# Tuning an antibody against a bacterial DUF4430 protein

The target, a bacterial DUF4430 domain-containing protein: MFNSTKVRTAITALAVSVTAFAGVAGAQAAGKSDTKVSIKGDNGDYYGYVKSSDADNCANGRLVKVFKQKGSDQDPKHDLKIGTDTAQPNGTKYMWAIGNSGYKHGKFYAKVGKTDMCKGATSKTIER

The starting antibody Fv: VH: EVQLVESGGGLVQPKGSLKLSCAASGFTFSDYFMNWVRQAPGKGLEWVARINYKRIGYATYYADSVKDRFTISRDDSQSMLYLQMNNLKTEDTAMYYCVRLLFVIASGVVTPYFDYWGQGTLVTVSA VL: DIQMTQSTSSLSASLGDRVTISCRASQDIENYLNWYQQKPDGTVKVLIYYTSNLASGVPSRFSGSGSGTDYSLTISNLEQEDIATYFCQQGLQSPFTFGGGTKLEIK

The predicted pose of the binder on its target:
């Protein structure tokens, strides 16, 4: 049982480009918390959020991998992993970002791997 | 030429407050993530805080050691980076560097590194 | 957090020597390893990013190598201006963390 209430300062994230979707979990194990990951992008900027009902364990500090999709389907095993970032508190949400990446064109998506407590997730693909 | 010039360091008592400034020139300040990195006397480097640019919502990131006590901010119209430090502890004694974060493609991978560093400003927290 | 260890805190070498500085990560950092030079006056500059890429303006006598958890910086043909402390830093995930530094002195 929590003995204290935390107050958080919300910082409004500026939406820049294409509407991002929460991803669908990949491999899942019984009893793990759901995870969703989103991606937005424009002109080499890529960013998004990680969400979970258990945010302290499954969103805060969650490692996000960003892929450039080669074919018509997402294939994390063979797609180019172009970078990573860790989702960190941004107001009431948990934000990841790779800015000025140099990858201005192509198909991109974000993926978080499963952990002991957390299901994995993959975002929808955005095209730029 | 890229320049980052910190100011605002000094001697302060524990539980006191101090605000550091960093004046940026020679580049489009609003296009870069900006950071503070510190070095305690005789010790190594410790990342302290990051602020993203406007296009990514000015999102802020903090080391656990300073969370809820320090606030990073920026003024893009004046090309200034700030660090508001509250409830200071002796462990916060350090040289504080203003640092630019650059992302580049290396071997197909977007990789971050700190490409330009200011000269630092010294903060001493002592009774 | 990923811990970065430079087991050698101080190193003495002669002008013209080849010097290797080691850095170990507490987990695989996937080549996200950068090297920085801090001169005695406190100024810091990047030498190498992503294990082996030379930053702009850095002399070719500096090189980097490694993979997984083990990385190194090599200075060939040591010069007087190379007197500095050298830090490795992982860029895989926040918080970005640094090694403790290796101080290089000319004997």
């Amino acid at each position: 049982m929590f003995n204290s209430t935390k107050v958080r300062t919300a910082i409004t994230a500026l939406a820049v480009s294409v509407t991002a979707f929460a991803g669908v979990a990949g491999a899942q194990a019984a009893g793990k918390s759901d995870t969703k990951v989103s991606i937005k992008g424009d002109n080499g900027d890529y960013y998004g959020y990680v969400k979970s009902s258990d945010a302290d364990n499954c969103a805060n500090g969650r490692l996000v991998k960003v892929f450039k999709q080669k074919g018509s389907d997402q294939d994390p095993k063979h797609d180019l992993k172009i970078g990573t970032d860790t989702a960190q508190p941004n107001g009431t949400k948990y934000m990841w970002a790779i800015g000025n990446s140099g990858y201005k064109h192509g198909k991109f998506y974000a993926k978080v791997g499963k952990t002991d407590m957390c299901k994995g997730a993959t975002s929808k693909t955005i095209e730029r | 030429e890229v320049q980052l010039v910190e100011s605002g360091g000094g001697l302060v008592q524990p539980k006191g407050s101090l605000k550091l400034s960093c004046a940026a020139s020679g580049f489009t300040f609003s296009d870069y993530f900006m950071n503070w990195v510190r070095q305690a006397p005789g010790k190594g480097l410790e990342w302290v805080a990051r602020i993203n640019y406007k296009r990514i919502g000015y999102a802020t990131y903090y080391a656990d050691s300073v969370k809820d006590r320090f606030t990073i901010s920026r003024d893009d119209s004046q090309s200034m980076l700030y660090l508001q430090m509250n409830n200071l502890k002796t462990e916060d004694t350090a040289m504080y560097y203003c640092v630019r974060l650059l992302f580049v493609i290396a071997s197909g991978v977007v990789t971050p590194y700190f490409d330009y560093w200011g000269q630092g400003t010294l903060v001493t927290v002592s009774a | 957090d990923i811990q970065m260890t430079q087991s050698t805190s101080s190193l003495s070498a002669s002008l013209g020597d080849r010097v290797t500085i080691s850095c170990r990560a507490s987990q695989d950092i996937e080549n996200y390893l950068n090297w920085y030079q801090q001169k005695p006056d406190g100024t810091v500059k990047v030498l190498i990013y992503y294990t082996s890429n030379l930053a702009s303006g850095v002399p070719s006598r500096f090189s980097g190598s490694g993979s997984g958890t083990d990385y190194s910086l090599t200075i060939s043909n040591l010069e007087q201006e190379d007197i500095a402390t050298y830090f490795c830093q992982q860029g895989l995930q926040s918080p970005f963390t640094f090694g403790g530094g290796t101080k290089l002195e000319i004997k």

The site is a surface of β-strands plus a loop running from Gly99 to Tyr103. Target residues carry no prefix here, while H: and L: mark the antibody's heavy and light chains. Numbering is sequential along each chain and follows no antibody scheme.

At the start, CDR-H2 covers Asp45, Tyr47 and Met95, CDR-H3 lies across Ile82, Ile98 and the loop, and the light chain meets Lys81, Thr84 and Thr86. All structures and effects on binding are computed, not measured. Each candidate is made from the current lead, the best design so far, and compared with it.

## The heavy-chain loops

For H:Ile56→Phe, the predicted call is worse binding. The CDR-H2 isoleucine rests against Asp45, Tyr47, Met95 and Ala97. Phenylalanine keeps those neighbours and reaches Ile98 and Gly99 too, but its surroundings rearrange. H:Arg55 gains a salt bridge to Asp42 and loses its hydrogen bond to Asn100, while H:Phe33 leaves Ala97 and H:Phe103 leaves Ile98. The larger ring seems to make room at its neighbours' expense.

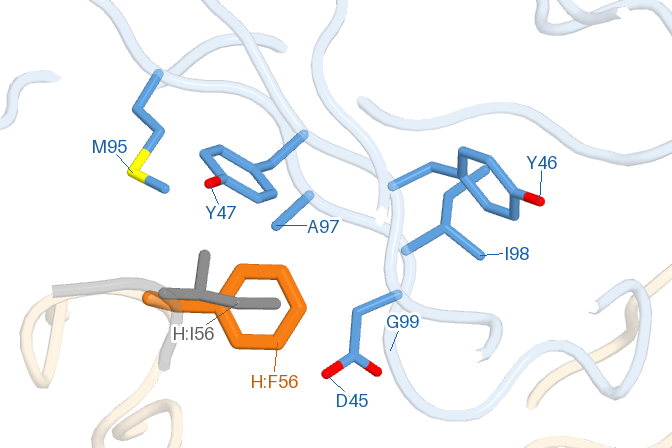
H:Ile56→Phe, with the old side chain gray, the new one orange and target residues, including Asp45, Tyr47, Met95 and Ala97, blue. Dashes in these pictures mark polar contacts in a single prediction; the text follows the consensus of the predictions, so the two can differ.

Taken alone, the H:Val109→Ile candidate is predicted to bind about as tightly as the current lead. This CDR-H3 valine only grazes Lys81, Ile82 and Tyr103. The extra carbon lets isoleucine settle against Ile82, while H:Phe33 loses contact with Ala97, perhaps an even trade. Valine stays.

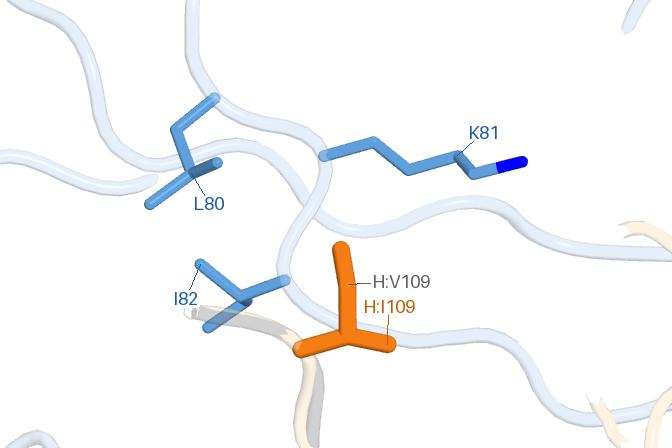
H:Val109→Ile beside target Leu80, Lys81 and Ile82.

Under H:Tyr58→Ile, the modelled interface becomes stronger. The CDR-H2 tyrosine has no lasting contact with the target, and isoleucine merely brushes Asn90. Nearby, H:Tyr53 gains contact with Gly99 and gives up a hydrogen bond to Asn100. These contacts do not readily explain the gain, but the mutation is carried forward.

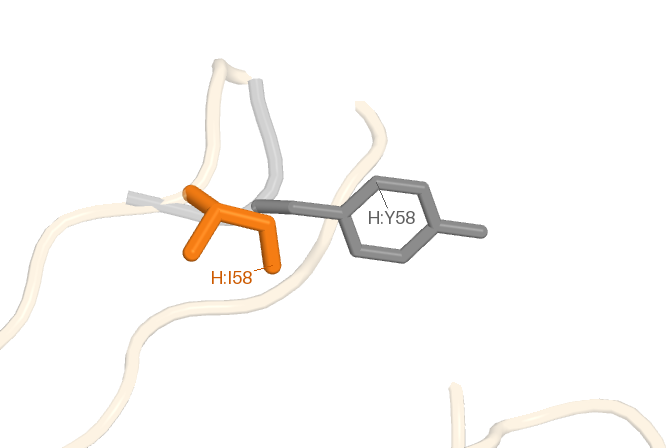
H:Tyr58→Ile, with no target residue close enough to be drawn.

With H:Ile56→Phe on this new lead, predicted binding suffers. The ring keeps Asp45 and Tyr47 but exchanges Met95 for Asp42, a less natural partner for a hydrophobic group. Despite some new contacts elsewhere, H:Tyr53 and H:Arg55 lose hydrogen bonds to Asn100, again suggesting that bulk here unsettles CDR-H2.

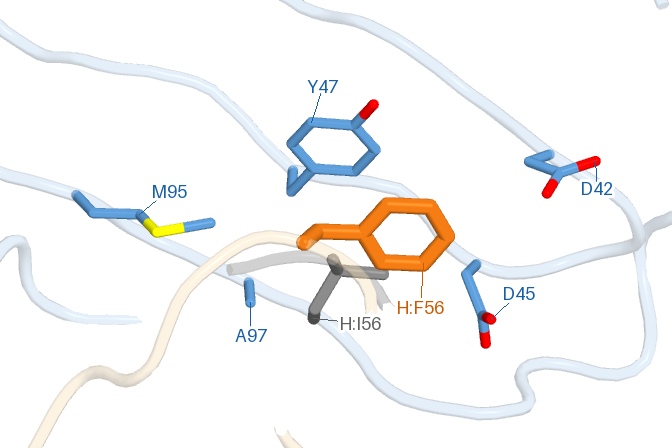
H:Ile56→Phe among target Asp42, Asp45, Tyr47 and Met95.

## The strand through Thr84 and Asp85

If the binder is given H:Pro112→Arg, it is expected to bind no differently. Proline at this CDR-H3 position makes no regular target contact, whereas arginine reaches out to form a salt bridge with Asp85 and a hydrogen bond to the Thr84 backbone. The cost of ordering a long, charged side chain and stripping away its water may cancel the benefit. The current lead is unchanged.

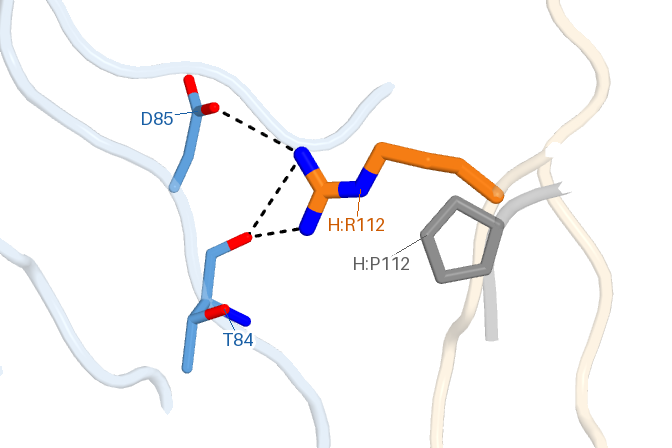
H:Pro112→Arg beside target Thr84 and Asp85.

For H:Ile56→Phe together with H:Pro112→Arg, the predicted call is far worse binding. Arginine finds Thr84 and Asp85 as before, but position 56 loses Met95 and the antibody shifts on the target. H:Phe33 and H:Tyr53 come away from Gly99, and H:Tyr53 loses its hydrogen bond to the Asn100 backbone. The pair fares worse than either mutation separately.

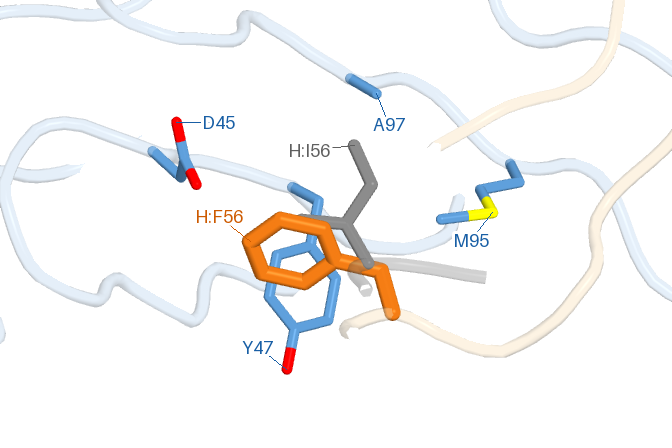
H:Ile56→Phe with target Asp45, Tyr47, Met95 and Ala97.

Taken as a pair, H:Pro112→Arg and L:Gln93→Gly are predicted to bind more tightly than the current lead. Arginine again engages Thr84 and Asp85, while H:Arg50 loses its own salt bridge to Asp85. In CDR-L3, a glutamine skimming Leu63 becomes a glycine lying near Asp85 and Thr86. L:Leu92 now meets Leu63, and the L:Ser94 backbone hydrogen-bonds to Asp85.

Since arginine alone makes no difference, glycine appears to tip the balance, perhaps by letting its loop sit closer. Whether it needs the arginine is untested. Both are carried forward.

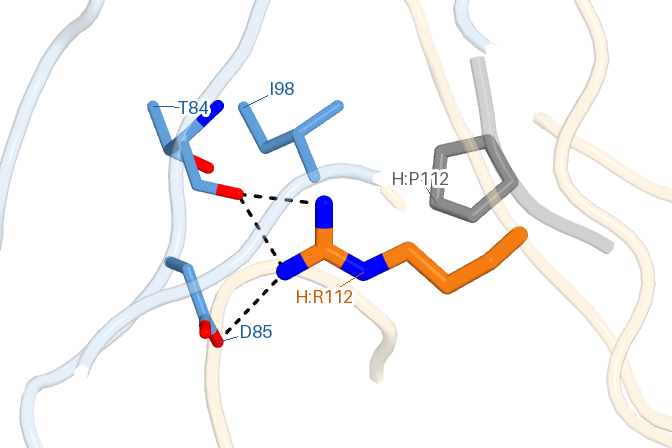
H:Pro112→Arg with target Thr84, Asp85 and Ile98.

Under L:Pro95→Glu, the modelled interface becomes neither stronger nor weaker. This CDR-L3 proline is only lightly in touch with Gln88, and glutamate is just as loosely placed by Thr86 and Gln88. Elsewhere, L:Glu30 gains a salt bridge to Lys65 and L:Tyr32 meets Thr84, without evident benefit. Proline stays.

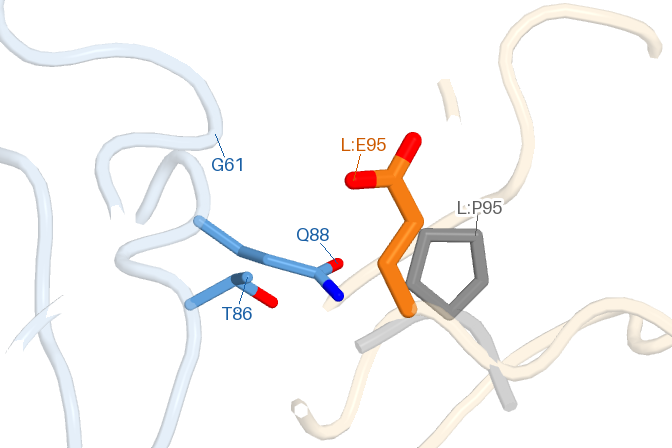
L:Pro95→Glu near target Gly61, Thr86 and Gln88.

## CDR-H2, between Asp45 and Asn90

As for H:Arg55→Thr, predicted binding suffers. Arginine forms a salt bridge with Asp45 and a hydrogen bond with Asn100, while threonine hardly reaches Asp45 and Tyr47. Short and uncharged, it probably cannot replace either interaction.

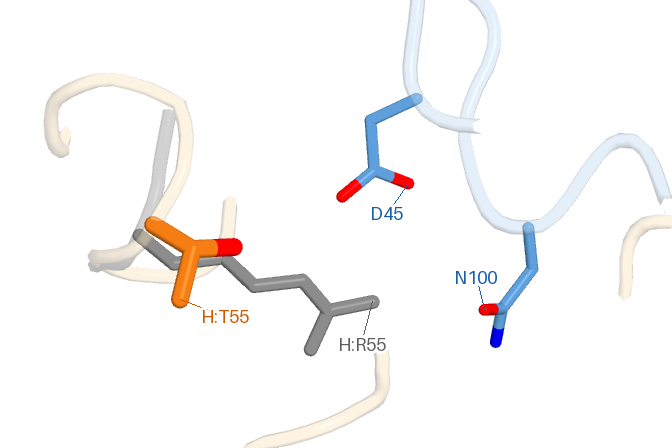
H:Arg55→Thr beside target Asp45 and Asn100.

If the current lead is given H:Ile56→Phe, it is expected to bind worse. The ring stays against Asp45 and Tyr47 but loses Met95, and the L:Ser94 backbone loses a hydrogen bond to Gln88. The details vary with the background, yet the repeated penalty suggests that this spot suits a compact, branched side chain better than a broad ring.

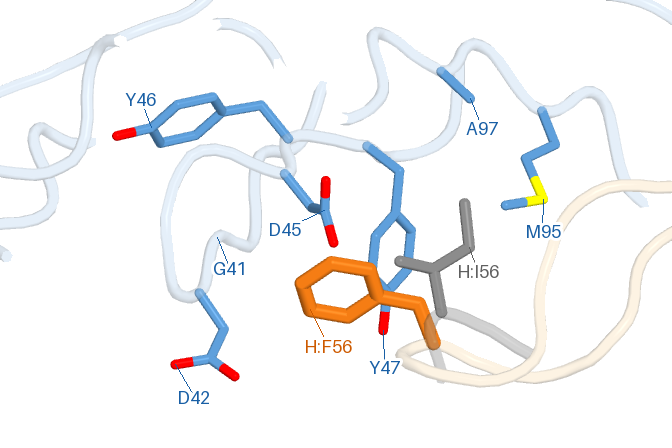
H:Ile56→Phe among target Asp42, Asp45, Tyr47, Met95 and Ala97.

For H:Ala59→Asp, the predicted call is better binding. Alanine scarcely reaches Asn90 and Met95, whereas aspartate sits against both. The adjoining framework joins in: the H:Thr60 backbone hydrogen-bonds to Asn90, and H:Tyr61 leans on Asn90 and Met95.

There are losses too, including H:Ile56's contact with Met95 and H:Arg112's salt bridge. Aspartate forms no salt bridge with the target, so the gain plausibly comes from a closer fit around Asn90. It joins the current lead.

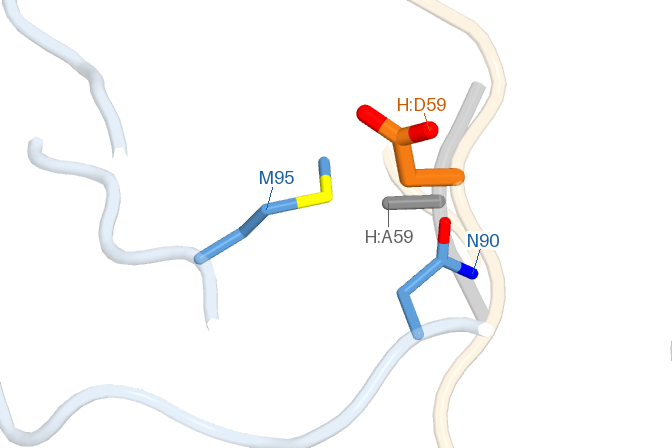
H:Ala59→Asp beside target Asn90 and Met95.

## CDR-H3 and the light-chain loops

Taken together, H:Arg112→Tyr and L:Phe96→Leu are predicted to bind less tightly than the current lead. Tyrosine replaces arginine's hydrogen bond to the Thr84 backbone with one to Asp85. In CDR-L3, leucine gives up phenylalanine's faint contact with Asp85, and farther off H:Asp59 loses Met95. Either mutation could be responsible, and neither is kept.

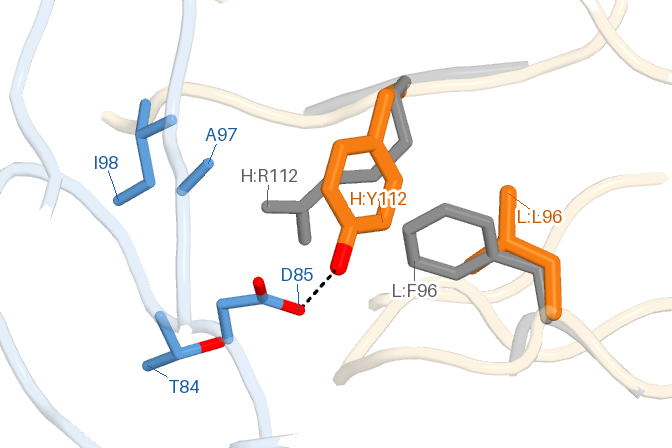
H:Arg112→Tyr and L:Phe96→Leu with target Thr84, Asp85, Ala97 and Ile98.

Under H:Val110→Thr, the modelled interface is about as strong as before. Valine hydrogen-bonds to Ile82, backbone to backbone, and nestles against Ile98, Ser101 and Tyr103. The similarly shaped threonine keeps most of this and adds hydrogen bonds to the Ile82 and Ser101 backbones, but loses Tyr103. Polar gains may simply balance hydrophobic losses, and valine stays.

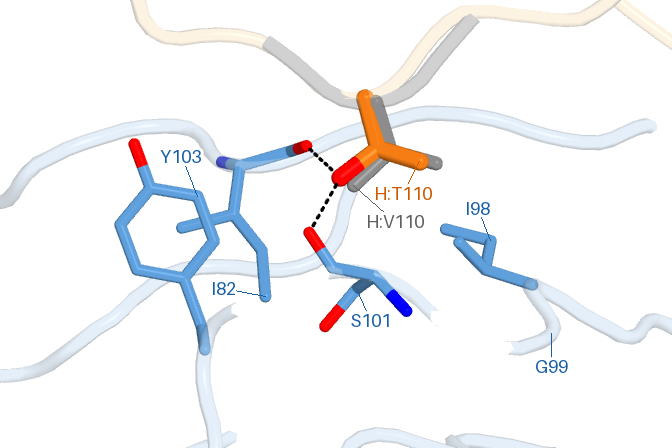
H:Val110→Thr among target Ile82, Ile98, Ser101 and Tyr103.

With H:Arg112→Thr, predicted binding suffers. Arginine's hydrogen bond to the Thr84 backbone disappears, and threonine finds no stable partner. Contacts with Gln88, Asn90 and Met95 also thin out elsewhere. Arginine's reach may matter in this lead, although proline did just as well in an earlier one, so its value seems to depend on context.

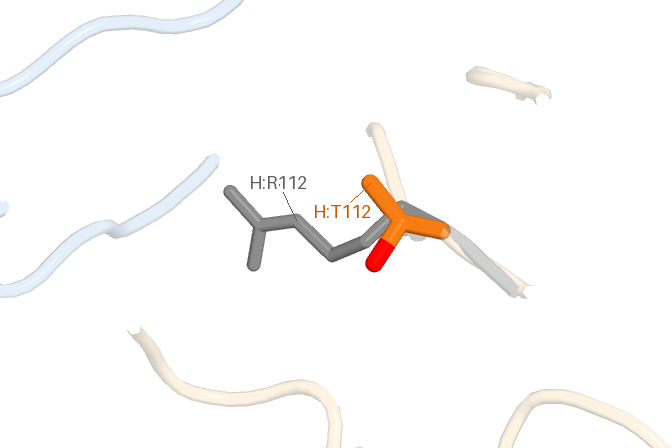
H:Arg112→Thr, with the old binder laid onto the new pose and no target residue close enough to be drawn.

If the binder is given H:Phe103→Gly and H:Ile105→Val, it is expected to bind worse. Phenylalanine covers Ile98 and Gly99, and isoleucine lies against Ser101 and Tyr103. Their smaller replacements only skim the target loop, and new contacts with Lys81, Ile82 and Asp85 do not compensate. Lost hydrophobic surface is a likely cause, though the two mutations cannot be separated.

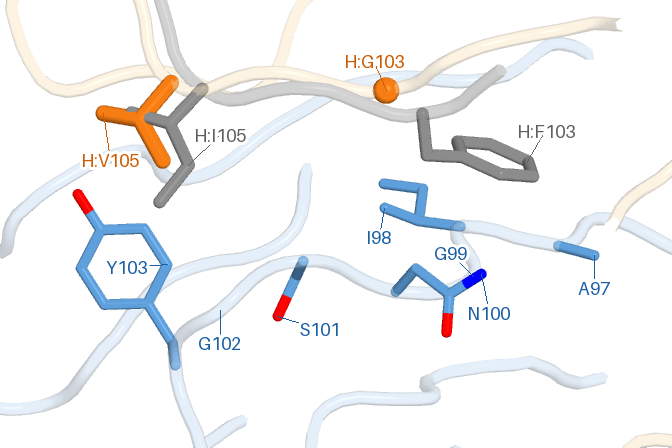
H:Phe103→Gly and H:Ile105→Val along the target stretch from Ala97 to Tyr103.

For L:Glu30→Arg, the predicted call is far worse binding. This CDR-L1 glutamate forms salt bridges with Lys65 and Lys81. Arginine loses them, managing only a glancing contact with Leu63, and the antibody adopts a different pose. Reversing the charge probably turns attraction into repulsion.

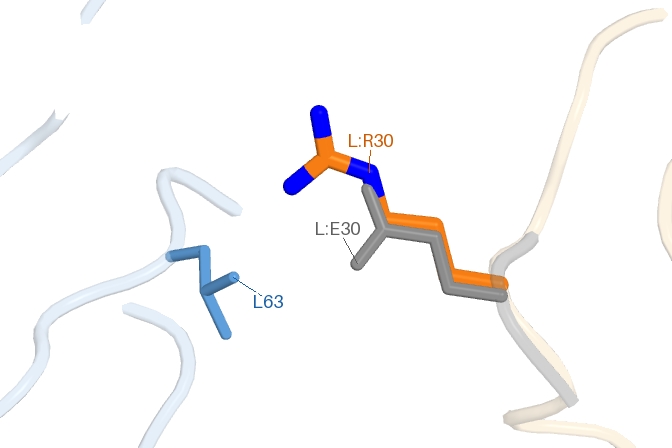
L:Glu30→Arg near target Leu63, with the old binder laid onto the new pose.

## The whole interface

The best design carries H:Tyr58→Ile, H:Ala59→Asp, H:Pro112→Arg and L:Gln93→Gly. It is predicted to bind far better than the starting antibody, and its interface is modelled with confidence.

Its sequence: VH: EVQLVESGGGLVQPKGSLKLSCAASGFTFSDYFMNWVRQAPGKGLEWVARINYKRIGIDTYYADSVKDRFTISRDDSQSMLYLQMNNLKTEDTAMYYCVRLLFVIASGVVTRYFDYWGQGTLVTVSA VL: DIQMTQSTSSLSASLGDRVTISCRASQDIENYLNWYQQKPDGTVKVLIYYTSNLASGVPSRFSGSGSGTDYSLTISNLEQEDIATYFCQQGLGSPFTFGGGTKLEIK

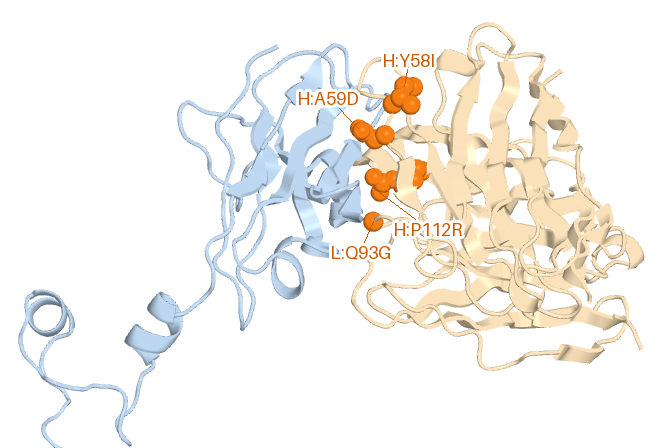
The final complex, with the target pale blue, the binder pale orange and side chains that differ from the start as orange spheres.

The predictions favor complementary charges: an acidic side chain at L:30 facing Lys65 and Lys81, and a long, basic one at H:55 reaching Asp45 and Asn100. They favor keeping the hydrophobic pair H:Phe103 and H:Ile105 over Ile98 and the adjoining loop. At H:110, where the backbone pairs with Ile82, valine and threonine serve about equally.

Around Asn90 and Met95, they prefer aspartate to alanine at H:59, with isoleucine next door at H:58 for reasons that remain unclear. Along Thr84 to Thr86, they favor glycine at L:93 together with arginine at H:112, an arrangement that relies heavily on backbone hydrogen bonds.

They argue against phenylalanine in place of the compact H:Ile56, a positive charge at L:30, threonine in place of H:Arg55 or H:Arg112, and shrinking H:Phe103 and H:Ile105 together.